# Fitting a Minibinder to a Bacterial Dehydratase

The target was a bacterial dehydratase, or possibly one domain of it. Its site spanned strands and loops rich in arginine and lysine.

Target sequence: MENYTIETIALDQSHDFQVKIYPAMVDAFTELSGDINPLHTSKTFAMEKGFHDRVVYGMLTASFYSTLIGVFLPGRNALLQELDTTFRKPVFIGDELTVHGRVIDINTRLSRIEVQASITNQIGQKVSKARIKAGIYAE

Starting minibinder, 74 residues: GLEEIYALAQIAINTDDYDEADKAEKEIWAKLEEYKGSDYSEETLSLVRKIAIALDDENKEEARKLLRQLGFKV

The two are predicted to dock like this:
């Protein structure tokens, strides 16, 4: 877990990490969220809609932006304040996602950073993008 | 050079294809990294960076404004 402060965080500082999507993650997100929509829970239903498998929740993939902010960039003292995300492509079980973030603005007066982020799949397609505002609390 | 930034930005501004726009933006960020060891001023590098950010926001008007500040006719 990283521990950058408003003074140690740098403009254009970046971080990448990878996550593979397992069936258990999707099942856990159903339980956690209560979103029982058959698009996410029934392969048969998803196939009738033209997908090759049940579709992974957009919000499950968006949760990795929380990991990006709270664990890596800036890490421990972060408070995620705003997430603006767009889902571009469906995600499926077995996909290998790369989560990327770059610090694009630092406001030292407000103790706040802005992070430009994206998630790409194993064939290089951007499946979502985000603009994130996070506070960095003093220790 | 900066002509490459202009060409890439124009692709991103004018395309209807998100993948093409994303690729052009990525190339601008790569060029900016190359330029950090160059003779370009910090002001010039800051404008290139702001162009990339504006393109990511799909803010075409801001991207055009910044290109004009770099000296290009848009």
């Amino acid at each position: 877990m990283e521990n950058y402060t408003i003074e140690t965080i740098a403009l254009d500082q970046s971080h990448d990490f990878q996550v593979k999507i397992y069936p258990a993650m999707v099942d856990a997100f159903t339980e956690l969220s209560g979103d029982i929509n058959p698009l996410h829970t029934s392969k048969t239903f998803a196939m009738e809609k033209g997908f090759h498998d049940r579709v992974v929740y957009g919000m499950l993939t968006a949760s990795f932006y929380s990991t990006l902010i709270g664990v890596f960039l800036p890490g421990r003292n972060a408070l995620l304040q705003e997430l603006d995300t767009t889902f571009r492509k469906p995600v499926f079980i077995g996909d290998e996602l790369t989560v990327h973030g770059r610090v694009i603005d630092i406001n030292t007066r407000l103790s706040r950073i802005e992070v430009q982020a994206s998630i790409t799949n194993q064939i290089g397609q951007k499946v979502s993008k985000a603009r994130i505002k996070a506070g960095i609390y003093a220790e | 050079g900066l002509e490459e930034i202009y060409a890439l930005a124009q692709i991103a501004i004018n395309t209807d294809d998100y993948d093409e726009a994303d690729k052009a933006e990525k190339e601008i960020w790569a060029k900016l990294e190359e330029y950090k060891g160059s003779d370009y001023s910090e002001e010039t590098l800051s404008l290139v960076r702001k162009i990339a950010i504006a393109l990511d926001d799909e803010n075409k008007e801001e991207a055009r404004k910044l290109l004009r500040q770099l000296g290009f006719k848009v």

Every structure and binding outcome here came from computation, not measurement.

The target's strands supplied Asp12, Arg102, Ile104, Gln116, Lys129 and Arg131, and its loops supplied Leu11, Arg88, Lys89, Gln125 and Lys126. The binder faced them mainly with helices 2 and 3. Each mutant was built from and compared with the working design, the best so far, and its substitutions were dropped unless stated otherwise.

## 1. Lys36Gly and Arg49Ile

The binder's loop residue Lys36 grazed target Asp12. Arg49, on helix 3, formed a salt bridge with that aspartate, packed against target Leu11 and Ile104, and hydrogen-bonded to the latter's backbone. The mutant was predicted to underperform the working design. No reliable pose emerged, perhaps because both positive charges near Asp12 were gone.

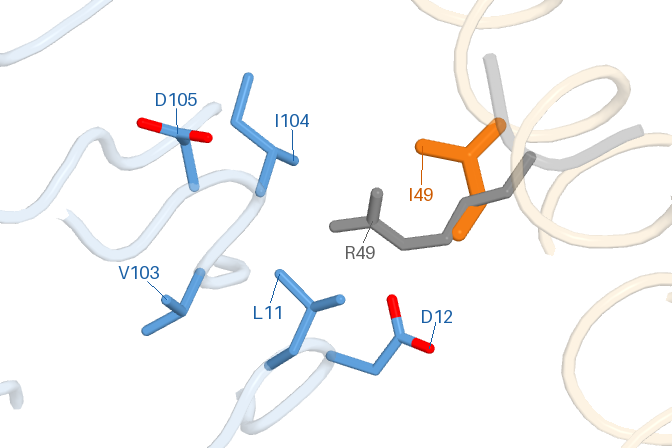
Arg49Ile, with the old side chain gray, the new one orange, and target residues including Leu11, Asp12 and Ile104 blue. Here and below, any dashes link polar atoms that lie close in one sampled model; some don't hold up in repeat predictions, and the text doesn't count them.

## 2. Asp19Gln, Lys36Tyr and Asp57Glu

Binder Asp19 and Asp57 paired with target Lys89 and Arg131 respectively, while Lys36 brushed target Asp12. With these substitutions, predicted affinity was lowered. The binder could not be placed confidently, leaving the cause unresolved.

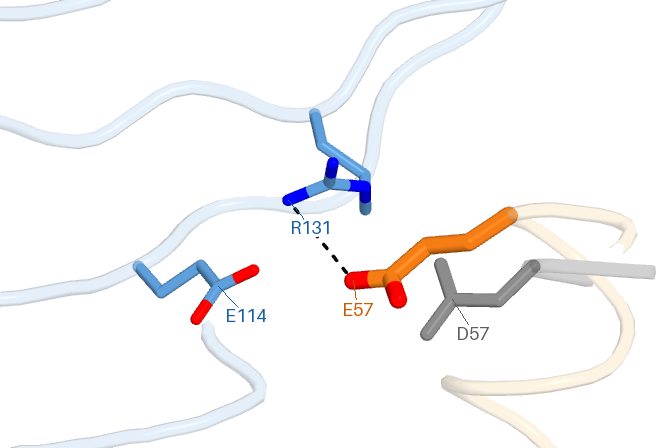
Asp57Glu beside target Glu114 and Arg131.

## 3. Tyr18Met and Asp39Gly

Tyr18, on binder helix 2, rested against target Arg88, and the loop residue Asp39 had no steady partner. All told, this variant was predicted to bind more strongly, and it became the working design. Met18 kept the packing. Binder Trp29 gained a hydrogen bond to target Gln116 and Glu33 a salt bridge to target Arg102, although Arg49 and Glu58 lost contacts. The interface may have settled differently, but neither substitution could be credited alone.

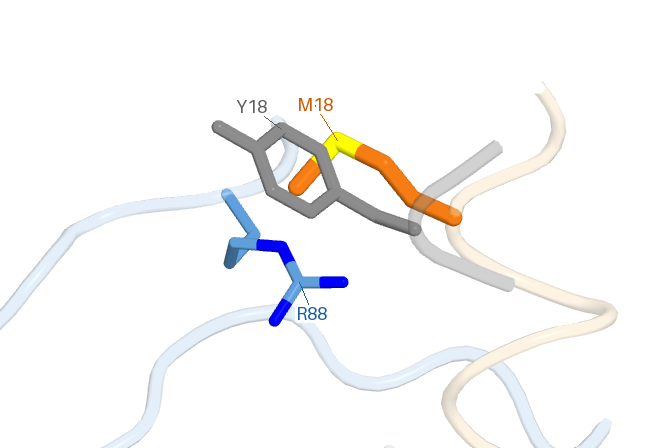
Tyr18Met beside target Arg88.

## 4. Glu25Asn

Glu25, on binder helix 2, only skimmed target Gln116 and Lys126. In a word, the prediction for Glu25Asn was worse. Asn25 found no lasting contact, and the new bonds from binder Trp29 and Glu33 disappeared. A long, acidic side chain probably suited the nearby lysine better.

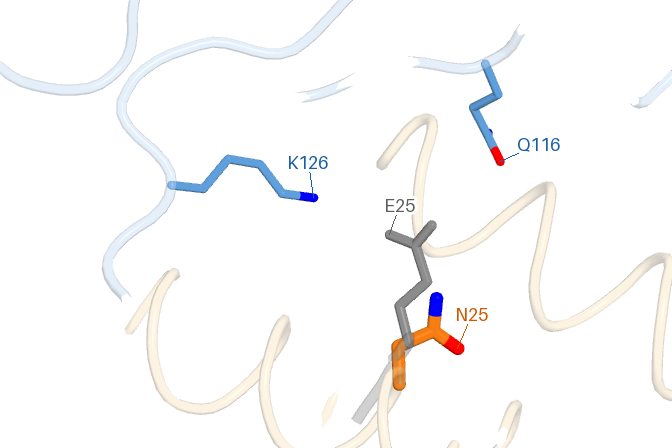
Glu25Asn with target Gln116 and Lys126.

## 5. Glu33Asp

Glu33, on binder helix 2, paired with target Arg102 but lay near the like charge of target Asp12. With Glu33Asp, binding was expected to be better, and the substitution was kept. Asp33 held the salt bridge without that close approach, suggesting that a side chain one carbon shorter eased repulsion. Binder Trp29 also traded its bond to target Gln116 for packing against Ile104.

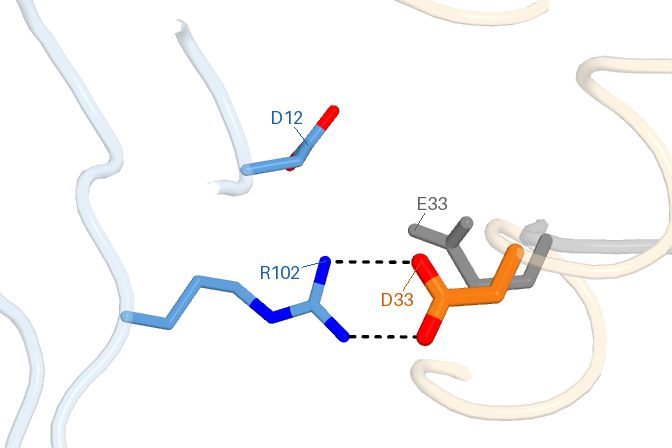
Glu33Asp with target Asp12 and Arg102.

## 6. Glu25Ala, Leu32Gln and Lys36Arg

Binder Glu25 and Lys36 now formed salt bridges with target Lys126 and Asp12 respectively, while Leu32 grazed target Asp12 and Arg102. The mutant was predicted to fall far short of the working design. It had no trustworthy pose, and removing the acid at position 25 was only one possible cause.

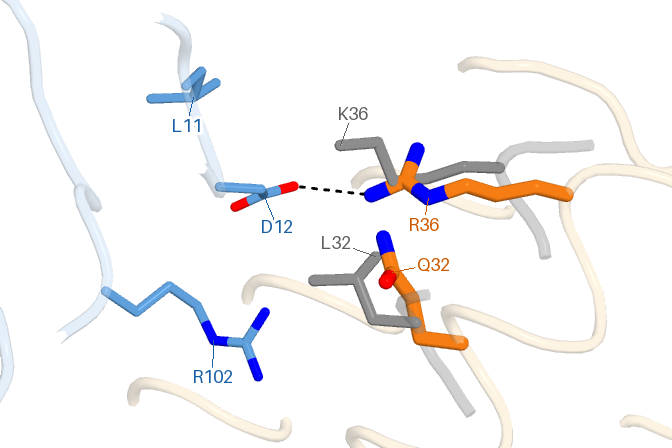
Lys36Arg and Leu32Gln near target Leu11, Asp12 and Arg102.

## 7. Asp22Pro

Asp22, on binder helix 2, bridged target Arg88 and Lys126. With proline there, computed affinity dropped sharply. Pro22 merely brushed target Gly124 and Lys126. The lost salt bridges probably mattered, and proline, which lacks a backbone amide hydrogen, may also have strained the helix.

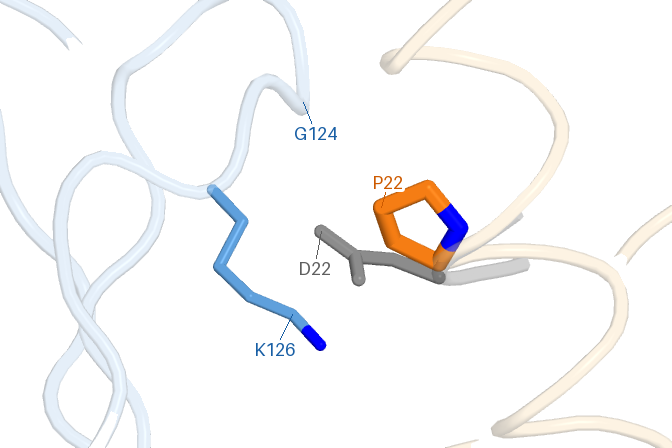
Asp22Pro near target Gly124 and Lys126, with the old binder laid onto the new pose.

## 8. Asp19Glu and Leu32Met

On binder helix 2, Asp19 paired with target Lys89, and Leu32 lightly touched target Asp12 and Arg102. Overall, this variant was modelled as binding more weakly. Glu19 kept the bridge and added a hydrogen bond to target Gln125, Met32 stayed marginal, and Trp29 left target Ile104. These contacts did not clearly explain the decline.

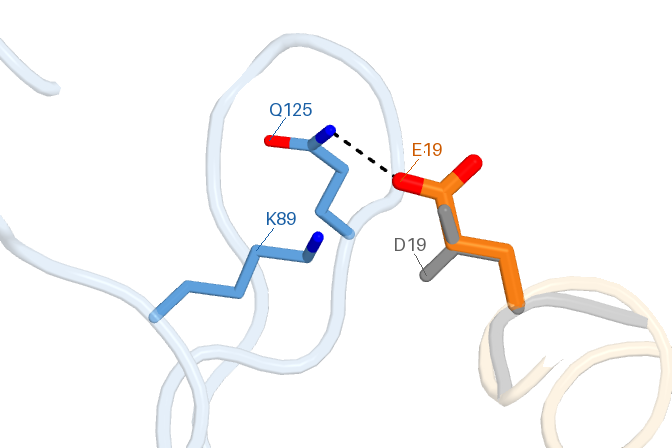
Asp19Glu with target Lys89 and Gln125.

## 9. Glu25Gln, Trp29Thr and Asp33Ser

Binder Glu25 and Asp33 paired with target Lys126 and Arg102, and between them Trp29 lay against target Arg102 and Ile104. In brief, the predicted result was far worse. Both salt bridges became hydrogen bonds, and Thr29 packed only against Arg102. Neutral, smaller groups probably could not replace the lost charge and aromatic surface.

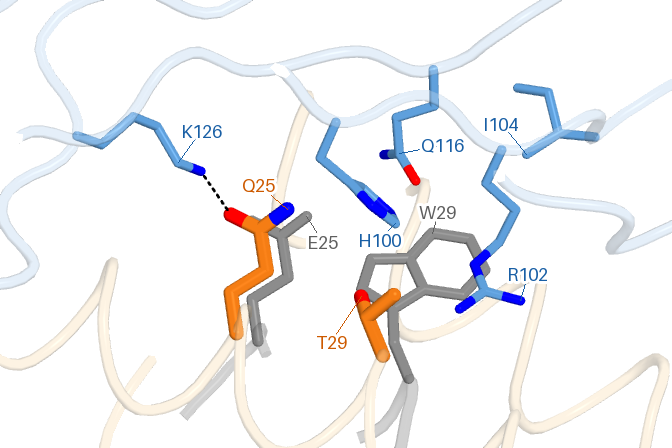
Trp29Thr and Glu25Gln with target Arg102, Ile104, Gln116 and Lys126.

## 10. Asp22Thr

Binder Asp22 still held target Arg88 and Lys126. With threonine in its place, binding was expected to be much poorer, and no dependable pose was found. Together with the proline result, this suggested that the carboxylate itself mattered.

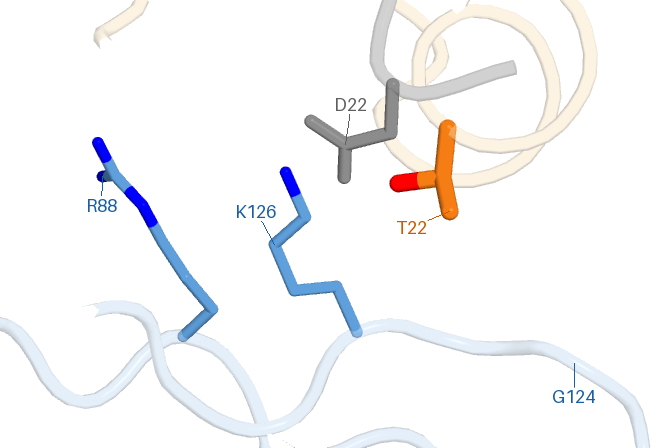
Asp22Thr near target Arg88, Gly124 and Lys126.

## 11. Tyr6Arg, Lys26Ala and Asp56Asn

Binder Tyr6 (helix 1) and Lys26 (helix 2) had no steady target contacts. Asp56, on helix 3, bridged target Lys126 and Arg131 and hydrogen-bonded to Gln116. The mutant was predicted to outbind the working design, and all three substitutions were carried forward.

Asn56 retained packing against target Gln116 and a backbone hydrogen bond to Lys129, and now met Arg131 through a hydrogen bond. Binder Glu25 took over bonding to Gln116. A neutral amide apparently sufficed here, although the gain could have come from the other substitutions.

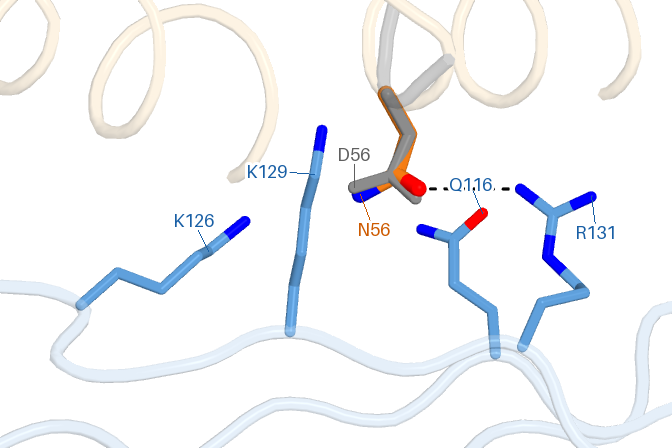
Asp56Asn among target Gln116, Lys126, Lys129 and Arg131.

## 12. Asp22Glu, Asp33Glu and Asn56Asp

Binder Asp22 bridged target Arg88 and Lys126, Asp33 paired with target Arg102, and Asn56 contacted target Gln116, Lys129 and Arg131. Together, the substitutions greatly lowered predicted affinity. Asp56 regained its bridge to Arg131, but neither Glu22 nor Glu25 formed one with Lys126, and Glu33 again approached target Asp12. The longer acids probably put their charges in less useful places.

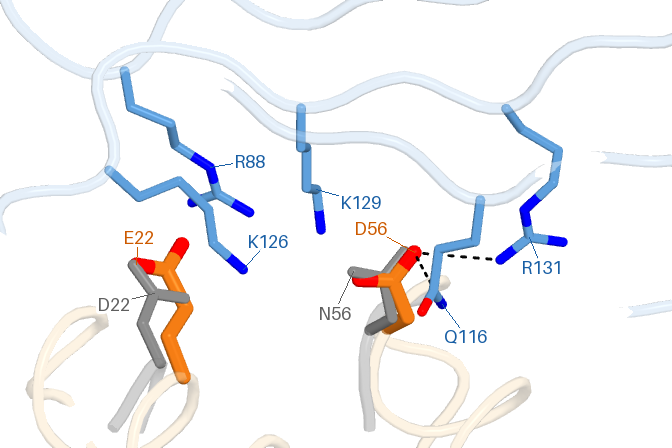
Asn56Asp and Asp22Glu with target Arg88, Gln116, Lys126, Lys129 and Arg131.

## 13. Met18Asp and Ile53Tyr

Binder Met18 leaned on target Arg88, and Ile53, on helix 3, on target Ile104. All told, the variant was predicted to bind far more weakly. Both contacts survived and Asp18 added a salt bridge to Arg88, but binder Glu25 lost its bond to target Gln116 and Asp33 its bridge to target Arg102. Either the new charge or the bulky ring may have disturbed the fit.

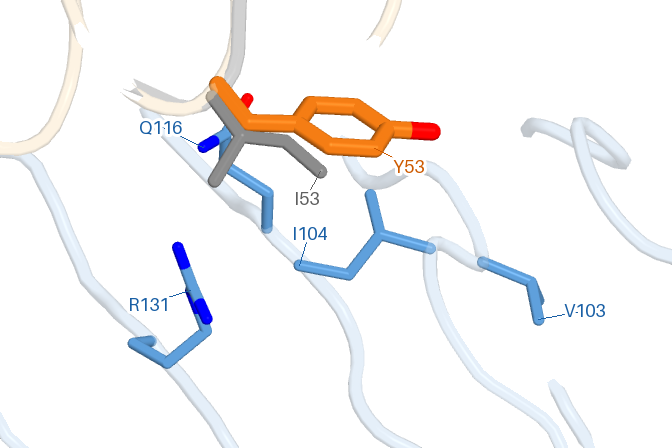
Ile53Tyr near target Ile104, Gln116 and Arg131.

## 14. Glu25Asp and Lys36Leu

Binder Glu25 bonded to target Gln116 and Lys126, and Lys36 paired with target Asp12. The computed verdict was much worse. Asp25 scarcely reached Lys126, while Leu36 touched Asp12 without a salt bridge. Lost reach and lost charge were both plausible causes.

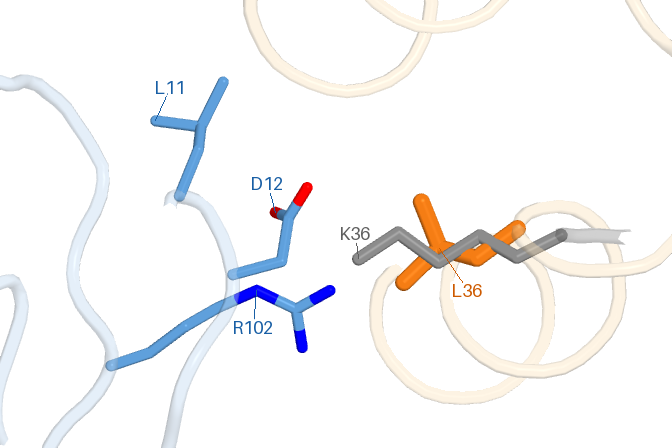
Lys36Leu near target Leu11, Asp12 and Arg102.

## 15. Arg49Leu and Asn56Met

Binder Arg49 engaged target Leu11 and Asp12, while Asn56 hydrogen-bonded to target Lys129 and Arg131. With both replaced, binding was expected to be far poorer. No convincing pose remained, possibly because hydrophobic side chains left charged target groups without partners.

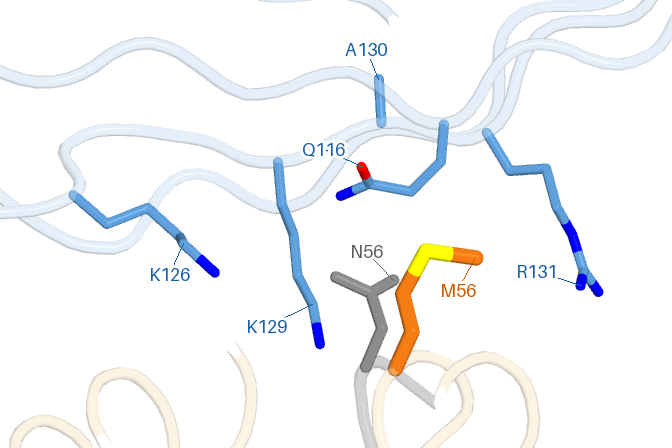
Asn56Met among target Gln116, Lys126, Lys129 and Arg131.

## 16. Glu25Tyr and Arg49Lys

Binder Glu25 and Arg49 formed salt bridges with target Lys126 and Asp12 respectively. The mutant was predicted to underperform the working design by a wide margin, and its placement was uncertain. Losing the acid could have been enough, so whether lysine could replace arginine stayed open.

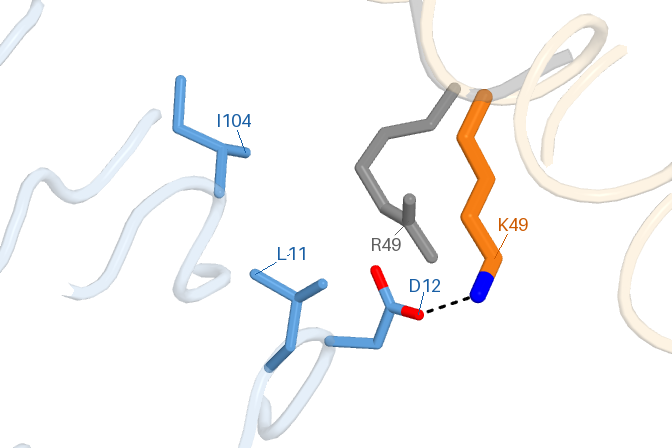
Arg49Lys near target Leu11, Asp12 and Ile104.

## 17. Asp19Thr and Trp29Lys

Binder Asp19 paired with target Lys89, and Trp29 rested on target Arg102. Modelled affinity fell steeply with these substitutions. Thr19 only grazed target Gly124 and Gln125, and Lys29 hydrogen-bonded to target Gln116 instead of packing. Removing an acid and adding a base probably suited this positive surface poorly.

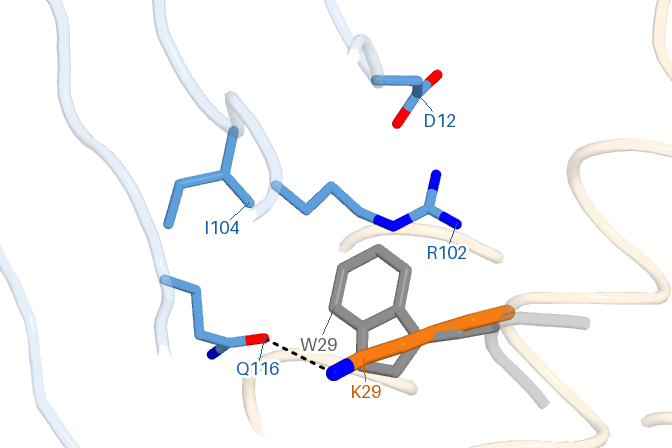
Trp29Lys with target Asp12, Arg102, Ile104 and Gln116.

## 18. Glu25Arg

Binder Glu25 linked target Gln116 and Lys126. Overall, the arginine variant was predicted to bind much more weakly. Arg25 lost both interactions and sat near target Arg88, so the charge reversal likely turned attraction into repulsion.

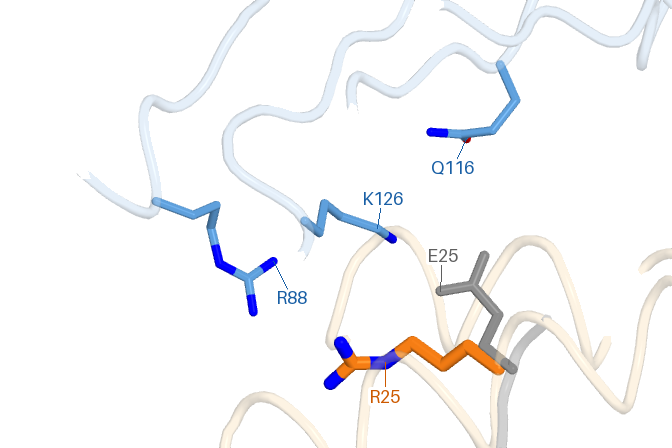
Glu25Arg with target Arg88, Gln116 and Lys126.

## 19. Asp22Glu and Leu32Ile

Binder Asp22 bridged target Arg88 and Lys126, while Leu32 skimmed target Asp12 and Arg102. In a word, predicted binding was worse. Ile32 remained peripheral, and Glu22 kept the bridge to Arg88, but Lys126 again lost its bridges to binder positions 22 and 25. Aspartate's length seemed the better fit.

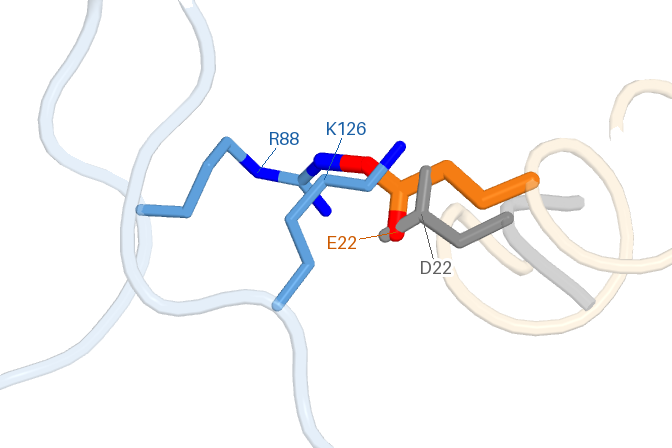
Asp22Glu with target Arg88 and Lys126.

## What this target wanted from a binder

The best design was mutant 11, carrying Tyr6Arg, Tyr18Met, Lys26Ala, Glu33Asp, Asp39Gly and Asp56Asn. It was predicted to bind far better than the start, with a confidently modelled interface.

Final sequence: GLEEIRALAQIAINTDDMDEADKAEAEIWAKLDEYKGSGYSEETLSLVRKIAIALNDENKEEARKLLRQLGFKV

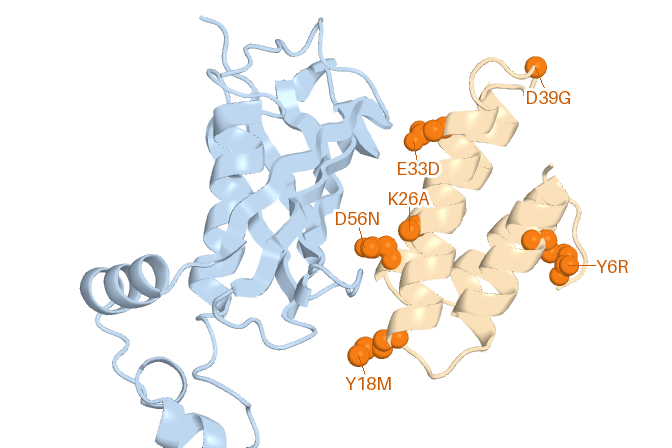
The final complex, with the target pale blue, the binder pale orange, and side chains that differ from the start as orange spheres.

The predictions favored acids of particular lengths along binder helix 2: Asp22 for target Arg88 and Lys126, the longer Glu25 for target Gln116 and Lys126, and the short Asp33 for target Arg102. Single substitutions supported each choice.

Other preferences rested on combined substitutions and modelled contacts. They included packing groups at binder Met18, Trp29 and Ile53, against target Arg88, Arg102 and Ile104 respectively, and positive charges at binder Lys36 and Arg49 for target Asp12. Binder Asn56 offered a small polar group, while the acids Asp19, Asp57 and Glu58 met target Lys89, Arg131 and Lys129.

The predictions disfavored removing or reversing the central acids' charges and, less certainly, replacing polar contacts with hydrophobic ones. Extra salt bridges did not guarantee improvement: the favored designs matched each charge with a side chain of suitable reach.